# Editing a minibinder against Arabidopsis delta(24)-sterol reductase

The binder covered a patch of short helices and adjoining loops on the FAD-binding PCMH-type domain of delta(24)-sterol reductase from Arabidopsis thaliana. This surface ran from an acidic edge, past a tyrosine and a tryptophan, to a glycine-containing loop and nearby aliphatic side chains. Every structure and binding outcome described here was predicted by computation, and none was measured.

Target sequence: MWSESKSFEKRQKEHDENVKKVIKRLKGRDASKDGLVCTARKPWIAVGMRNVDYKRARHFEVDLGEFRNILEINKEKMTARVEPLVNMGQISRATVPMNLSLAVVAELDDLTVGGLINGYGIEGSSHIYGLFADTVEAYEIVLAGGELVRATRDNEYSDLYYAIPWSQGTLGLLVAAEIRLIKV

Starting minibinder, 89 residues: MEEFIIEFPIIDENGNDVVVVITVRVYDTSERGRRLIQILRIFRRLAEQGLLLDPADAARTLLRQLRYYARRSPLIFFSWRVPPRRRHN

Co-folded model of the target and the binder:
């Protein structure tokens, strides 16, 4: 049985600390010297993502490996707020006992939220990625300059909101997403 | 109609600074056209501010998106160019 030793308050505090580390690392970056940003040394190629031309690129690694928590399940808003390395299986295990589910469920338990969002538009715009993106209510993004922003359909970052699923991660580092839930 | 000219400063395989220039004209006033304009605005803003994480990959990604949109709308036009290097070798 899964332990609930970490409260949502503790998970949010850890999230905030991890975001501060990401921001500090980005603010210390010099693009001309440090190279292209990537999100870990491990391959991120899980959902149709292709390698960039590695033989000519310098890489600046930003480790998002600790972004694995479900930060909130909000029954009034009918959303789950999740970090990018949360996978479909984790979400189902947390929501199904509450008679809730994602509105669009990817069939592979190990597909991460970040993989689904950043993989949009690969291999001819798979229908599942487009349907999943429609269920995202907000993206929380750290921009290359270190600014943390929240992008929704109708706030001041709506241009970013609509661009994120098409950007292959090039517009910023995803640190959380709010995703629609439905009753089941 | 909205027109976007977006410059992507990149370093090529030989270490040379080059610029990819993408030009987009959007006559499409439907929801599709409005969505593309939002995408173009943020790419332009971040490119102008030097805030793209990977300008070369961003340019490739935007061109792929533009091919998708232009295939589906006769009212969306785009082109791209890399201005010639200043000297011949």
């Amino acid at each position: 049985m899964w332990s609930e030793s970490k409260s949502f308050e503790k998970r949010q505090k850890e999230h905030d600390e991890n975001v501060k580390k990401v921001i500090k690392r980005l603010k210390g970056r010099d693009a001309s010297k440090d190279g292209l940003v990537c999100t870990a040394r491990k391959p991120w190629i899980a959902v149709g993502m292709r390698n960039v031309d590695y033989k000519r690129a310098r890489h600046f690694e930003v480790d998002l490996g600790e972004f694995r928590n479900i930060l909130e399940i909000n029954k009034e808003k009918m959303t789950a707020r999740v970090e990018p390395l949360v996978n479909m299986g984790q979400i189902s295990r947390a929501t199904v006992p509450m008679n809730l589910s994602l509105a669009v469920v990817a069939e592979l338990d190990d597909l991460t939220v970040g993989g689904l969002i950043n993989g949009y538009g690969i291999e001819g715009s798979s229908h599942i990625y487009g349907l999943f993106a429609d269920t995202v209510e907000a993206y929380e993004i750290v921009l290359a300059g270190g600014e943390l922003v929240r992008a929704t359909r109708d706030n001041e970052y709506s241009d970013l909101y609509y661009a994120i699923p098409w950007s292959q991660g090039t517009l910023g580092l995803l640190v959380a997403a709010e995703i629609r839930l439905i009753k089941v | 109609m909205e027109e976007f000219i977006i410059e992507f400063p990149i370093i090529d395989e030989n270490g040379n600074d080059v610029v990819v220039v993408i030009t987009v004209r959007v006559y499409d006033t439907s929801e599709r056209g409005r969505r593309l304009i939002q995408i173009l605005r943020i790419f332009r803003r971040l490119a102008e501010q030097g805030l793209l994480l990977d300008p070369a990959d961003a340019a490739r990604t935007l061109l792929r998106q533009l091919r998708y949109y232009a295939r589906r709308s006769p009212l969306i036009f785009f082109s791209w160019r890399v201005p010639p290097r200043r000297r011949h070798n």

The binder's first helix lay along target residues Ser158 to Trp166, its second helix met target Trp166, Ser167 and Thr170, and the loop between them reached target Val37, Ala144 and Leu173. Each mutant was made from and compared with the working design, meaning the best design up to that point. All edits refer to binder positions.

## I42L and A58R

Binder Ile42, in the first helix, rested against target Asp159 and Leu160, while binder Ala58, in the second, touched target Thr170. With both replaced, the mutant was expected to be a much weaker binder. It had no reliable placement on the target. Arginine may have been too bulky for the alanine's space, but its effect could not be separated from that of the leucine.

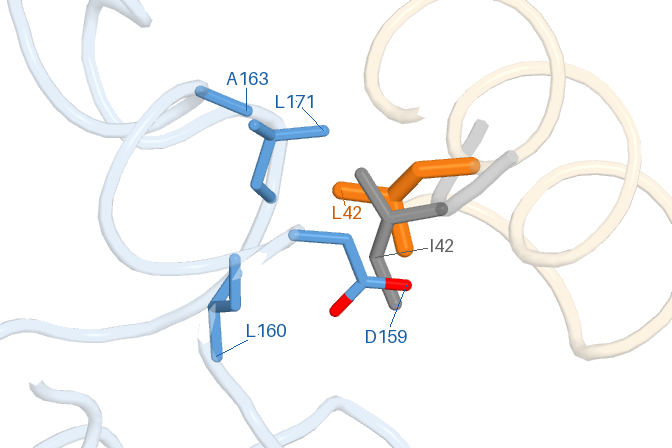
The I42L edit near target Asp159, Leu160, Ala163 and Leu171, with the old side chain in gray, the new one in orange and target residues in blue. The close-ups each come from a single predicted structure, whose polar contacts are dashed; the text follows the consensus of the predictions, so the two can differ.

## L52N

Leu52, in the binder's loop, only grazed target Thr170 and Leu171. Asparagine here was expected to make a much weaker binder, and the bound arrangement became uncertain. So light a contact did not explain the loss, though the leucine may have helped shape the loop.

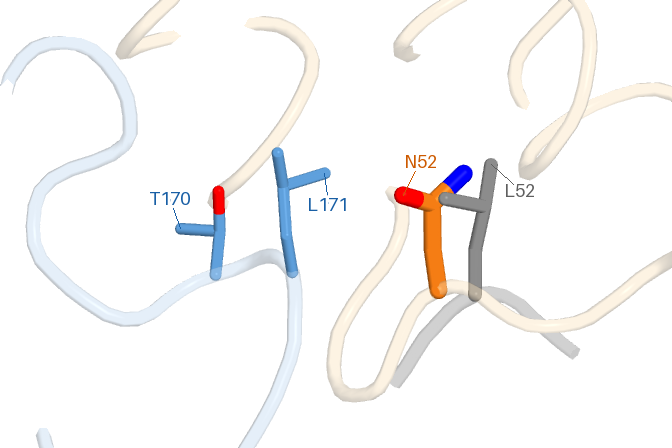
The L52N edit beside target Thr170 and Leu171.

## A58L and T61Y

On the binder's second helix, Ala58 met target Thr170, and Thr61 met target Ser167. The prediction for the double mutant was a much weaker binder. No dependable complex emerged. Two enlarged side chains on one face could have held the helix off the target, although either alone might have been responsible.

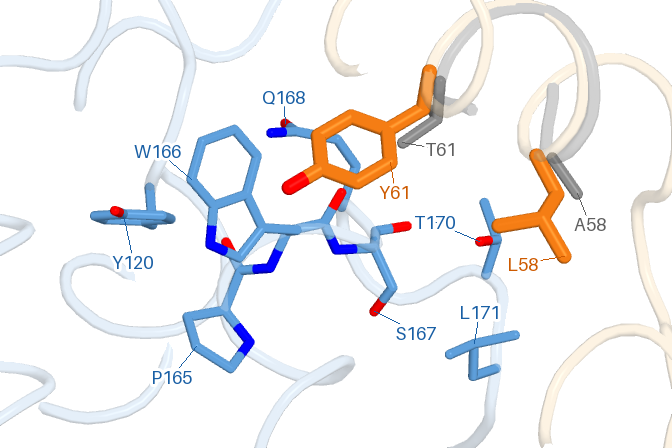
The T61Y and A58L edits laid onto the earlier design's pose, near target Trp166, Ser167, Gln168 and Thr170.

## D54F

Binder Asp54 lay in the loop, against target Leu36. The phenylalanine mutant was expected to be a weaker binder, so the starting sequence remained the working design. The mutant could not be positioned with confidence. Aspartate often stabilizes turns and helix starts, a role that may have mattered more than offering the leucine a hydrophobic partner.

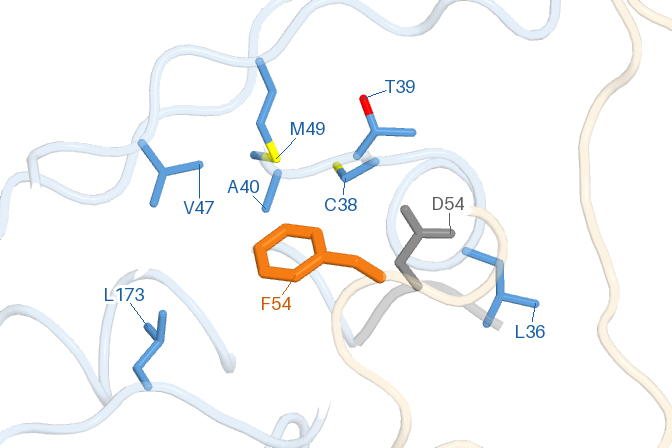
The D54F edit among target Leu36, Val47, Met49 and Leu173.

## I42A and T61M

These edits shortened binder Ile42, which touched target Asp159 and Leu160, and lengthened binder Thr61, which touched target Ser167. Together they were expected to give a much stronger binder, and both were carried forward.

Binder Ala42 kept the same partners, while Met61 reached target Gln168. The binder shifted, forming salt bridges from its Arg35 to target Asp134 and from its Arg45 to target Asp159, and bringing its Ile39 against target Tyr162. Target Asp159 lost a hydrogen bond from binder Gln38 and contact with binder Arg41. A smaller residue on one helix and a flexible, hydrophobic one on the other plausibly improved the fit, but neither edit could be credited alone.

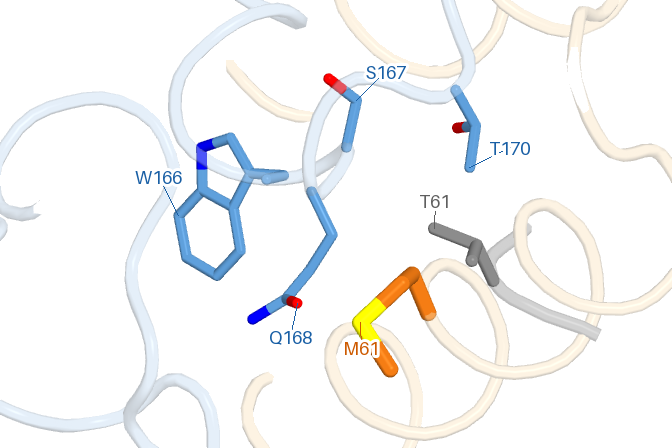
The T61M edit with target Trp166, Ser167, Gln168 and Thr170.

## V20A and I39Y

Val20, on the binder's second strand, touched target Met49, and binder Ile39 nestled among target Tyr162, Ala163 and Trp166. A much weaker binder was expected from changing the two.

Binder Ala20 made no consistent contact, and Tyr39 exchanged target Tyr162 for Ser167. The binder moved and gained some contacts, but its Arg35 left target Tyr162, its Phe43 left target Leu171, and its Gln38 lost a hydrogen bond to target Ser158. The larger ring may have displaced the first helix, with the lost strand contact possibly adding to the cost.

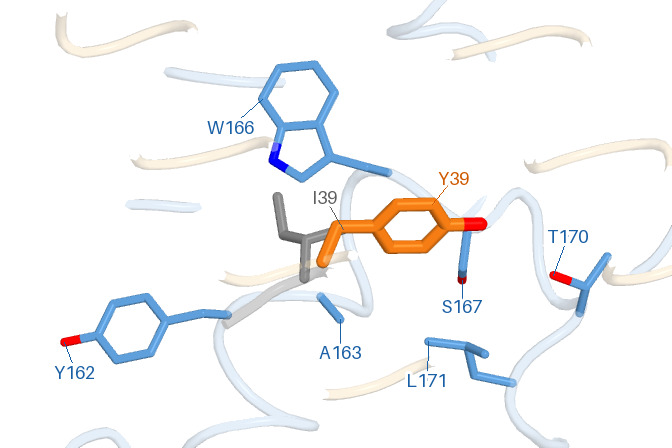
The I39Y edit near target Tyr162, Ala163, Trp166 and Ser167.

## L53K and D57T

Binder Leu53 sat among target Val37, Ala144, Thr170, Gly172 and Leu173, with a backbone hydrogen bond to Thr170. Binder Asp57 leaned on the same threonine. This mutant was expected to be a much weaker binder.

In a shifted pose, binder Lys53 hydrogen-bonded to the backbone of target Gly169 but gave up target Val37, Ala144 and the original backbone bond. Binder Thr57 still touched target Thr170. Putting a charge in a hydrophobic site seemed the likelier cause, although the edits were not separated.

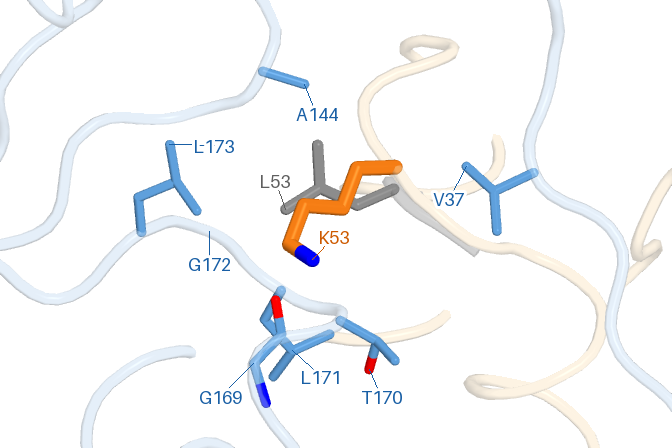
The L53K edit among target Val37, Ala144, Gly169, Thr170 and Leu173.

## R64Q

Arg64, on the binder's second helix, lay against target Ile122. With glutamine there, the mutant was expected to be a comparable binder, and the working design kept its arginine. The pose shifted, and the glutamine only brushed target Gly121 and Ile122. The arginine's charge and reach apparently contributed little in this design.

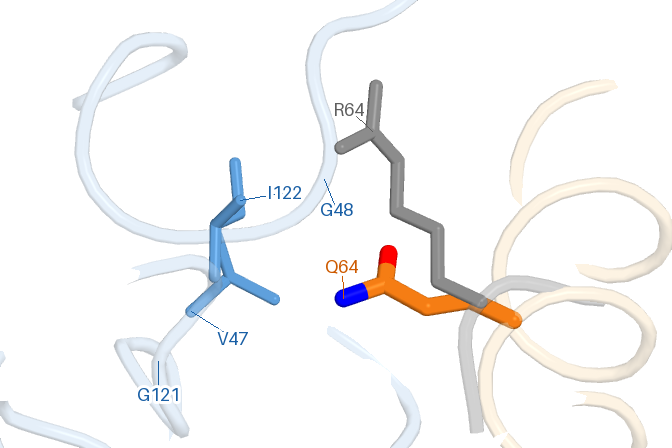
The R64Q edit near target Val47, Gly48, Gly121 and Ile122.

## L53P

Proline replaced binder Leu53, which filled the site between target Val37, Ala144 and Leu173 and bonded to the backbone of target Thr170. The expected result was a weaker binder.

The proline made a backbone hydrogen bond with target Val37 and touched target Val37, Thr170 and Leu171. Binder Met61 gained target Trp166, while binder Asp57 lost target Thr170. Proline lacks both leucine's reach and a backbone NH, which probably left the loop less well anchored.

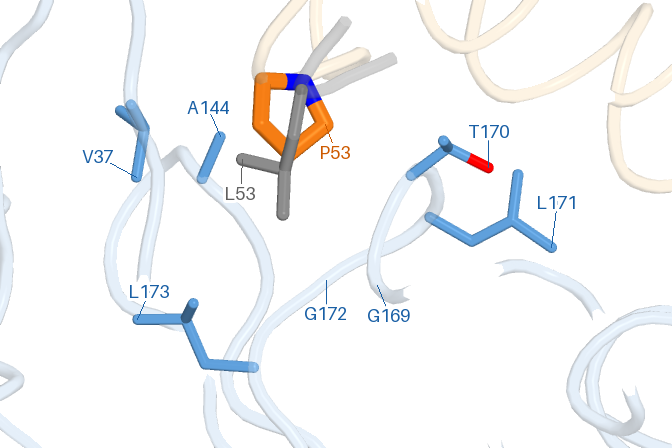
The L53P edit with target Val37, Ala144, Thr170, Leu171 and Leu173.

## L52F

Binder Leu52, in glancing contact with target Thr170 and Leu171, became phenylalanine. This was predicted to yield a much weaker binder. The ring settled on target Leu171, but binder Arg35 lost target Tyr162 and binder Gln38 lost its hydrogen bond to target Ser158. Since polar and aromatic replacements both fared badly, leucine's particular shape may have helped align the loop with the first helix.

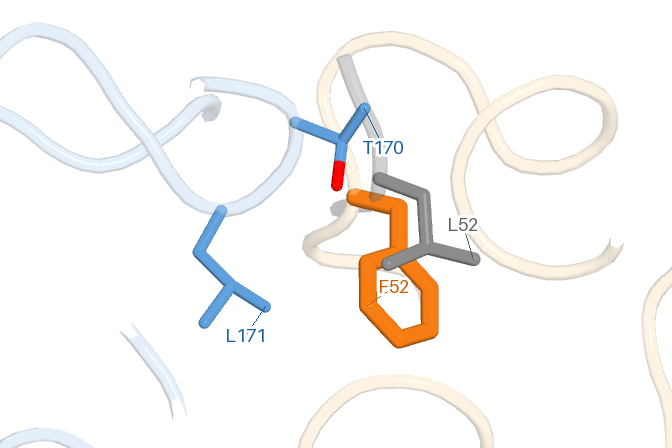
The L52F edit beside target Thr170 and Leu171.

## R35M

Binder Arg35 formed a salt bridge with target Asp134 and lay against target Tyr162. The methionine mutant was expected to be a much weaker binder. It retained the tyrosine contact but lost the salt bridge, and as the pose shifted, binder Asp57 came away from target Thr170. Methionine can mimic arginine's aliphatic stem, so the missing charged tip was the likely cause.

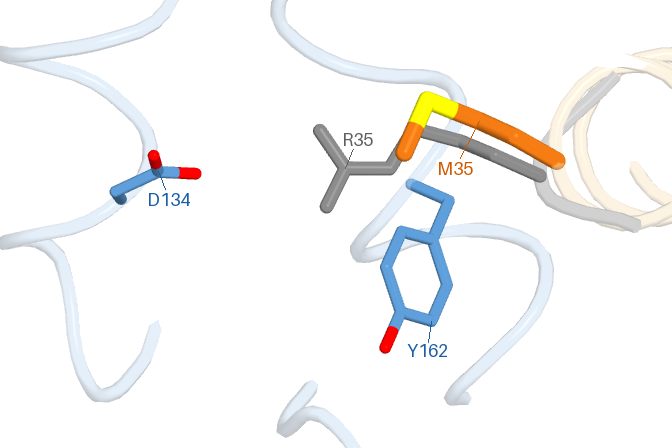
The R35M edit with target Asp134 and Tyr162.

## I39M and R41Y

In the binder's first helix, Ile39 contacted target Tyr162, Ala163 and Trp166, whereas Arg41 scarcely reached target Asp159. Replacing both was expected to produce a much weaker binder. The complex was too uncertain for its contacts to be read. Loss of the isoleucine's compact fit was a plausible reason, but the tyrosine could also have contributed.

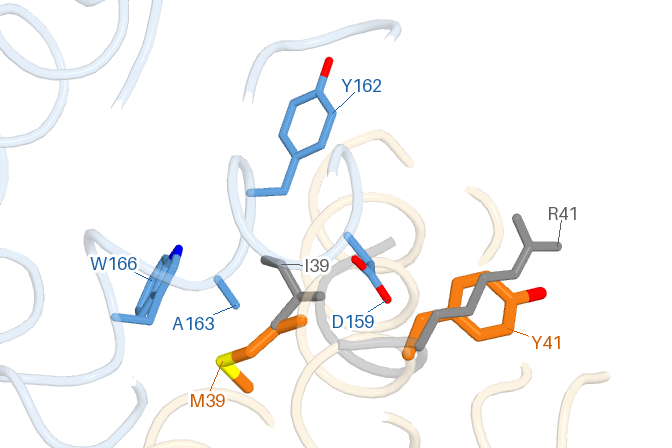
The I39M and R41Y edits near target Asp159, Tyr162, Ala163 and Trp166.

## Q65A

Gln65, on the binder's second helix, rested on target Trp166. Trimmed to alanine, it gave a mutant expected to be a stronger binder, and Q65A joined I42A and T61M in the working design. The alanine still touched the tryptophan, and a shift in pose brought binder Met61 against target Gly121. A small, helix-favoring residue may have let the helix settle more comfortably over the indole ring.

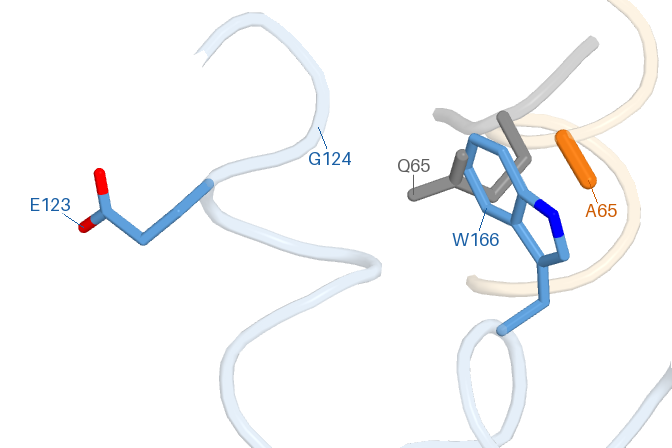
The Q65A edit near target Glu123, Gly124 and Trp166.

## A58T

Binder Ala58 presented its methyl group to target Thr170. With threonine in its place, a much weaker binder was expected. The local contact survived, but binder Gln38 lost its hold on target Ser158 and Asp159, and binder Met61 lost target Gly121. Even modest added bulk seemed to disturb both helices, consistent with the earlier double mutants carrying arginine or leucine here.

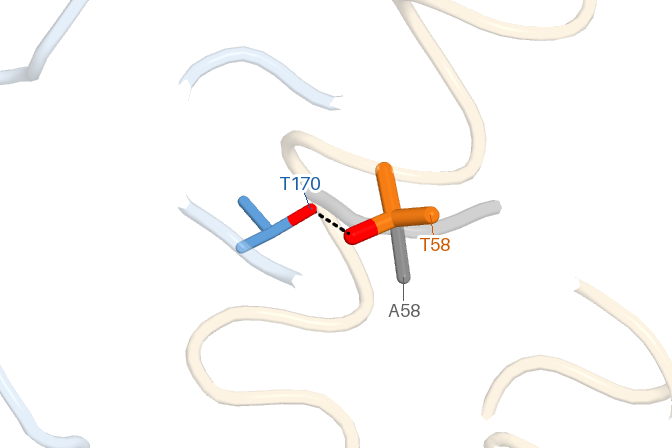
The A58T edit beside target Thr170.

## D54M

Methionine replaced binder Asp54, the loop residue next to target Leu36. The mutant was expected to be a weaker binder. The new side chain touched target Thr170 instead, and binder Gln38 lost contact with target Asp159. Together with D54F, this suggested that a short, polar residue suited the loop better than a large hydrophobic one.

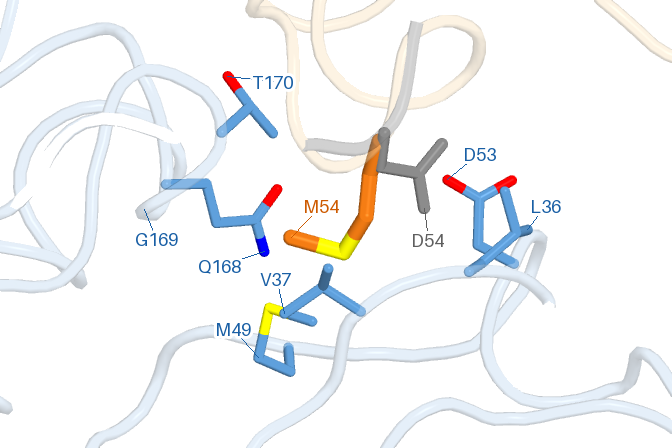
The D54M edit near target Leu36, Val37, Met49 and Thr170.

## D57L

In the working design, binder Asp57 formed a salt bridge with target Arg50 and touched target Thr170. Leucine was expected to make a stronger binder, and the edit was carried forward. It kept the threonine contact and added target Gln168. Exposed salt bridges often contribute little because water competes for both charges, so the broader packing may have outweighed the lost ion pair.

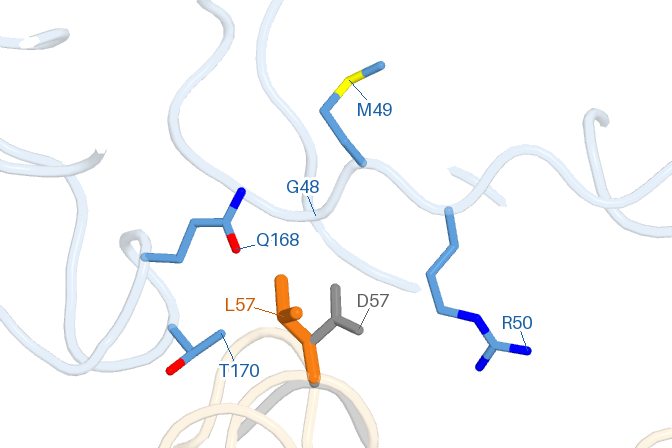
The D57L edit with target Arg50, Gln168 and Thr170.

## R64D and Y68N

Binder Arg64 by now hydrogen-bonded to the backbone of target Gly121 and Ile122, and binder Tyr68 lay against target Ser125 and Trp166. The double mutant was expected to be a much weaker binder.

Neither new residue held a lasting contact. Binder Met61 also lost target Trp166 and Ser167, and binder Tyr69 lost the same tryptophan. The shorter, polar side chains probably loosened this part of the second helix, though the share of each edit was unresolved.

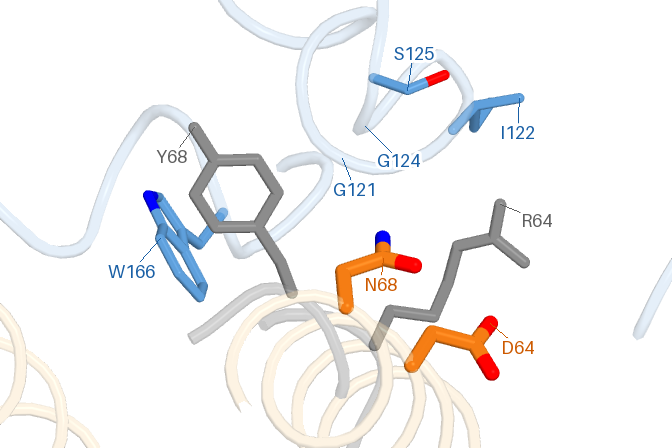
The Y68N and R64D edits near target Gly121, Ile122, Ser125 and Trp166.

## A42H

Binder Ala42 sat against target Asp159 and Leu160. Histidine there was expected to give a much weaker binder. It kept both partners and reached target Leu171, and binder Gln38 regained a hydrogen bond to target Asp159. However, binder Ile39, Phe43 and Leu46 lost target Trp166, Ser167 and Leu160, respectively. The ring probably acted as a wedge, gaining contact at its neighbors' expense.

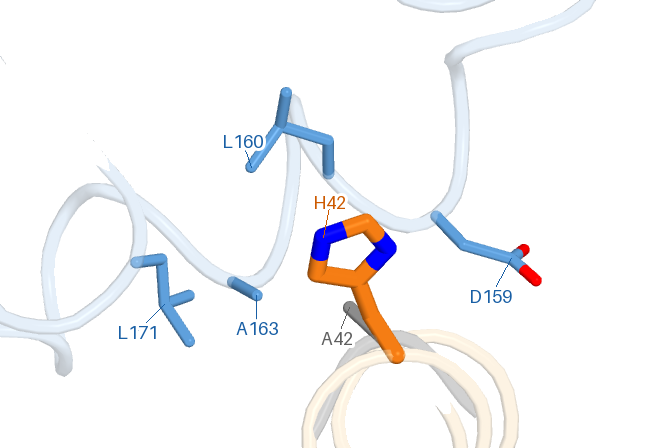
The A42H edit among target Asp159, Leu160, Ala163 and Leu171.

## The design carrying I42A, D57L, T61M and Q65A

The best design overall combined these four edits and was expected to be a much stronger binder than the start, with a confidently predicted interface.

Final sequence: MEEFIIEFPIIDENGNDVVVVITVRVYDTSERGRRLIQILRAFRRLAEQGLLLDPALAARMLLRALRYYARRSPLIFFSWRVPPRRRHN

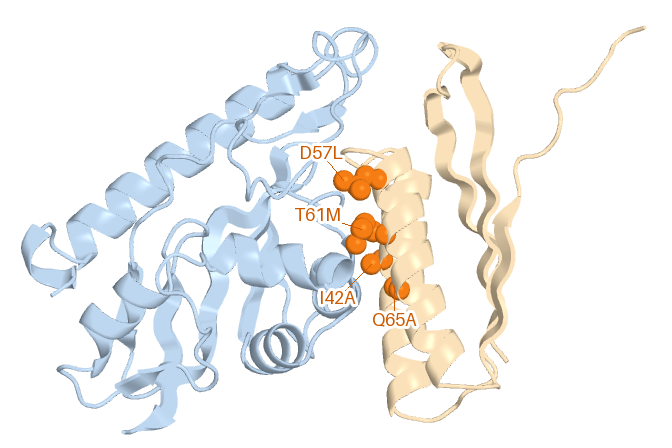
The whole final complex, with the target in pale blue, the binder in pale orange and the side chains that differ from the start as orange spheres.

On the binder's first helix, the predictions favored a small residue at position 42, facing target Asp159 and Leu160. Around it, hydrophobic binder residues Ile39, Phe43 and Leu46 covered target Leu160, Ala163, Trp166 and Leu171. Polar residues served the edge, where binder Gln38 bonded to target Ser158 and binder Arg45 paired with target Asp159. Arginine was preferred to methionine at binder position 35, although its salt bridge was absent from the final model.

In the binder's loop, the predictions favored leucine at 53, which combined hydrophobic packing with backbone bonds to target Val37 and Thr170. Binder Leu52 and Asp54 were also best retained, despite their limited contact.

On the binder's second helix, they favored leucine at 57 and methionine at 61 near target Gln168, though the methionine was only introduced together with I42A. Alanine was preferred at 58 and 65, against target Thr170 and Trp166. Binder Tyr68 and Tyr69 added aromatic cover for that tryptophan, and position 64 held arginine, with glutamine tolerated in an earlier design.

The predictions argued against bulk at binder positions 42 and 58, proline or probably a charge at 53, large hydrophobic residues at 54, and shortening 64 and 68 together. They also disfavored several edits that gained a local contact while disturbing the packing of the helices elsewhere.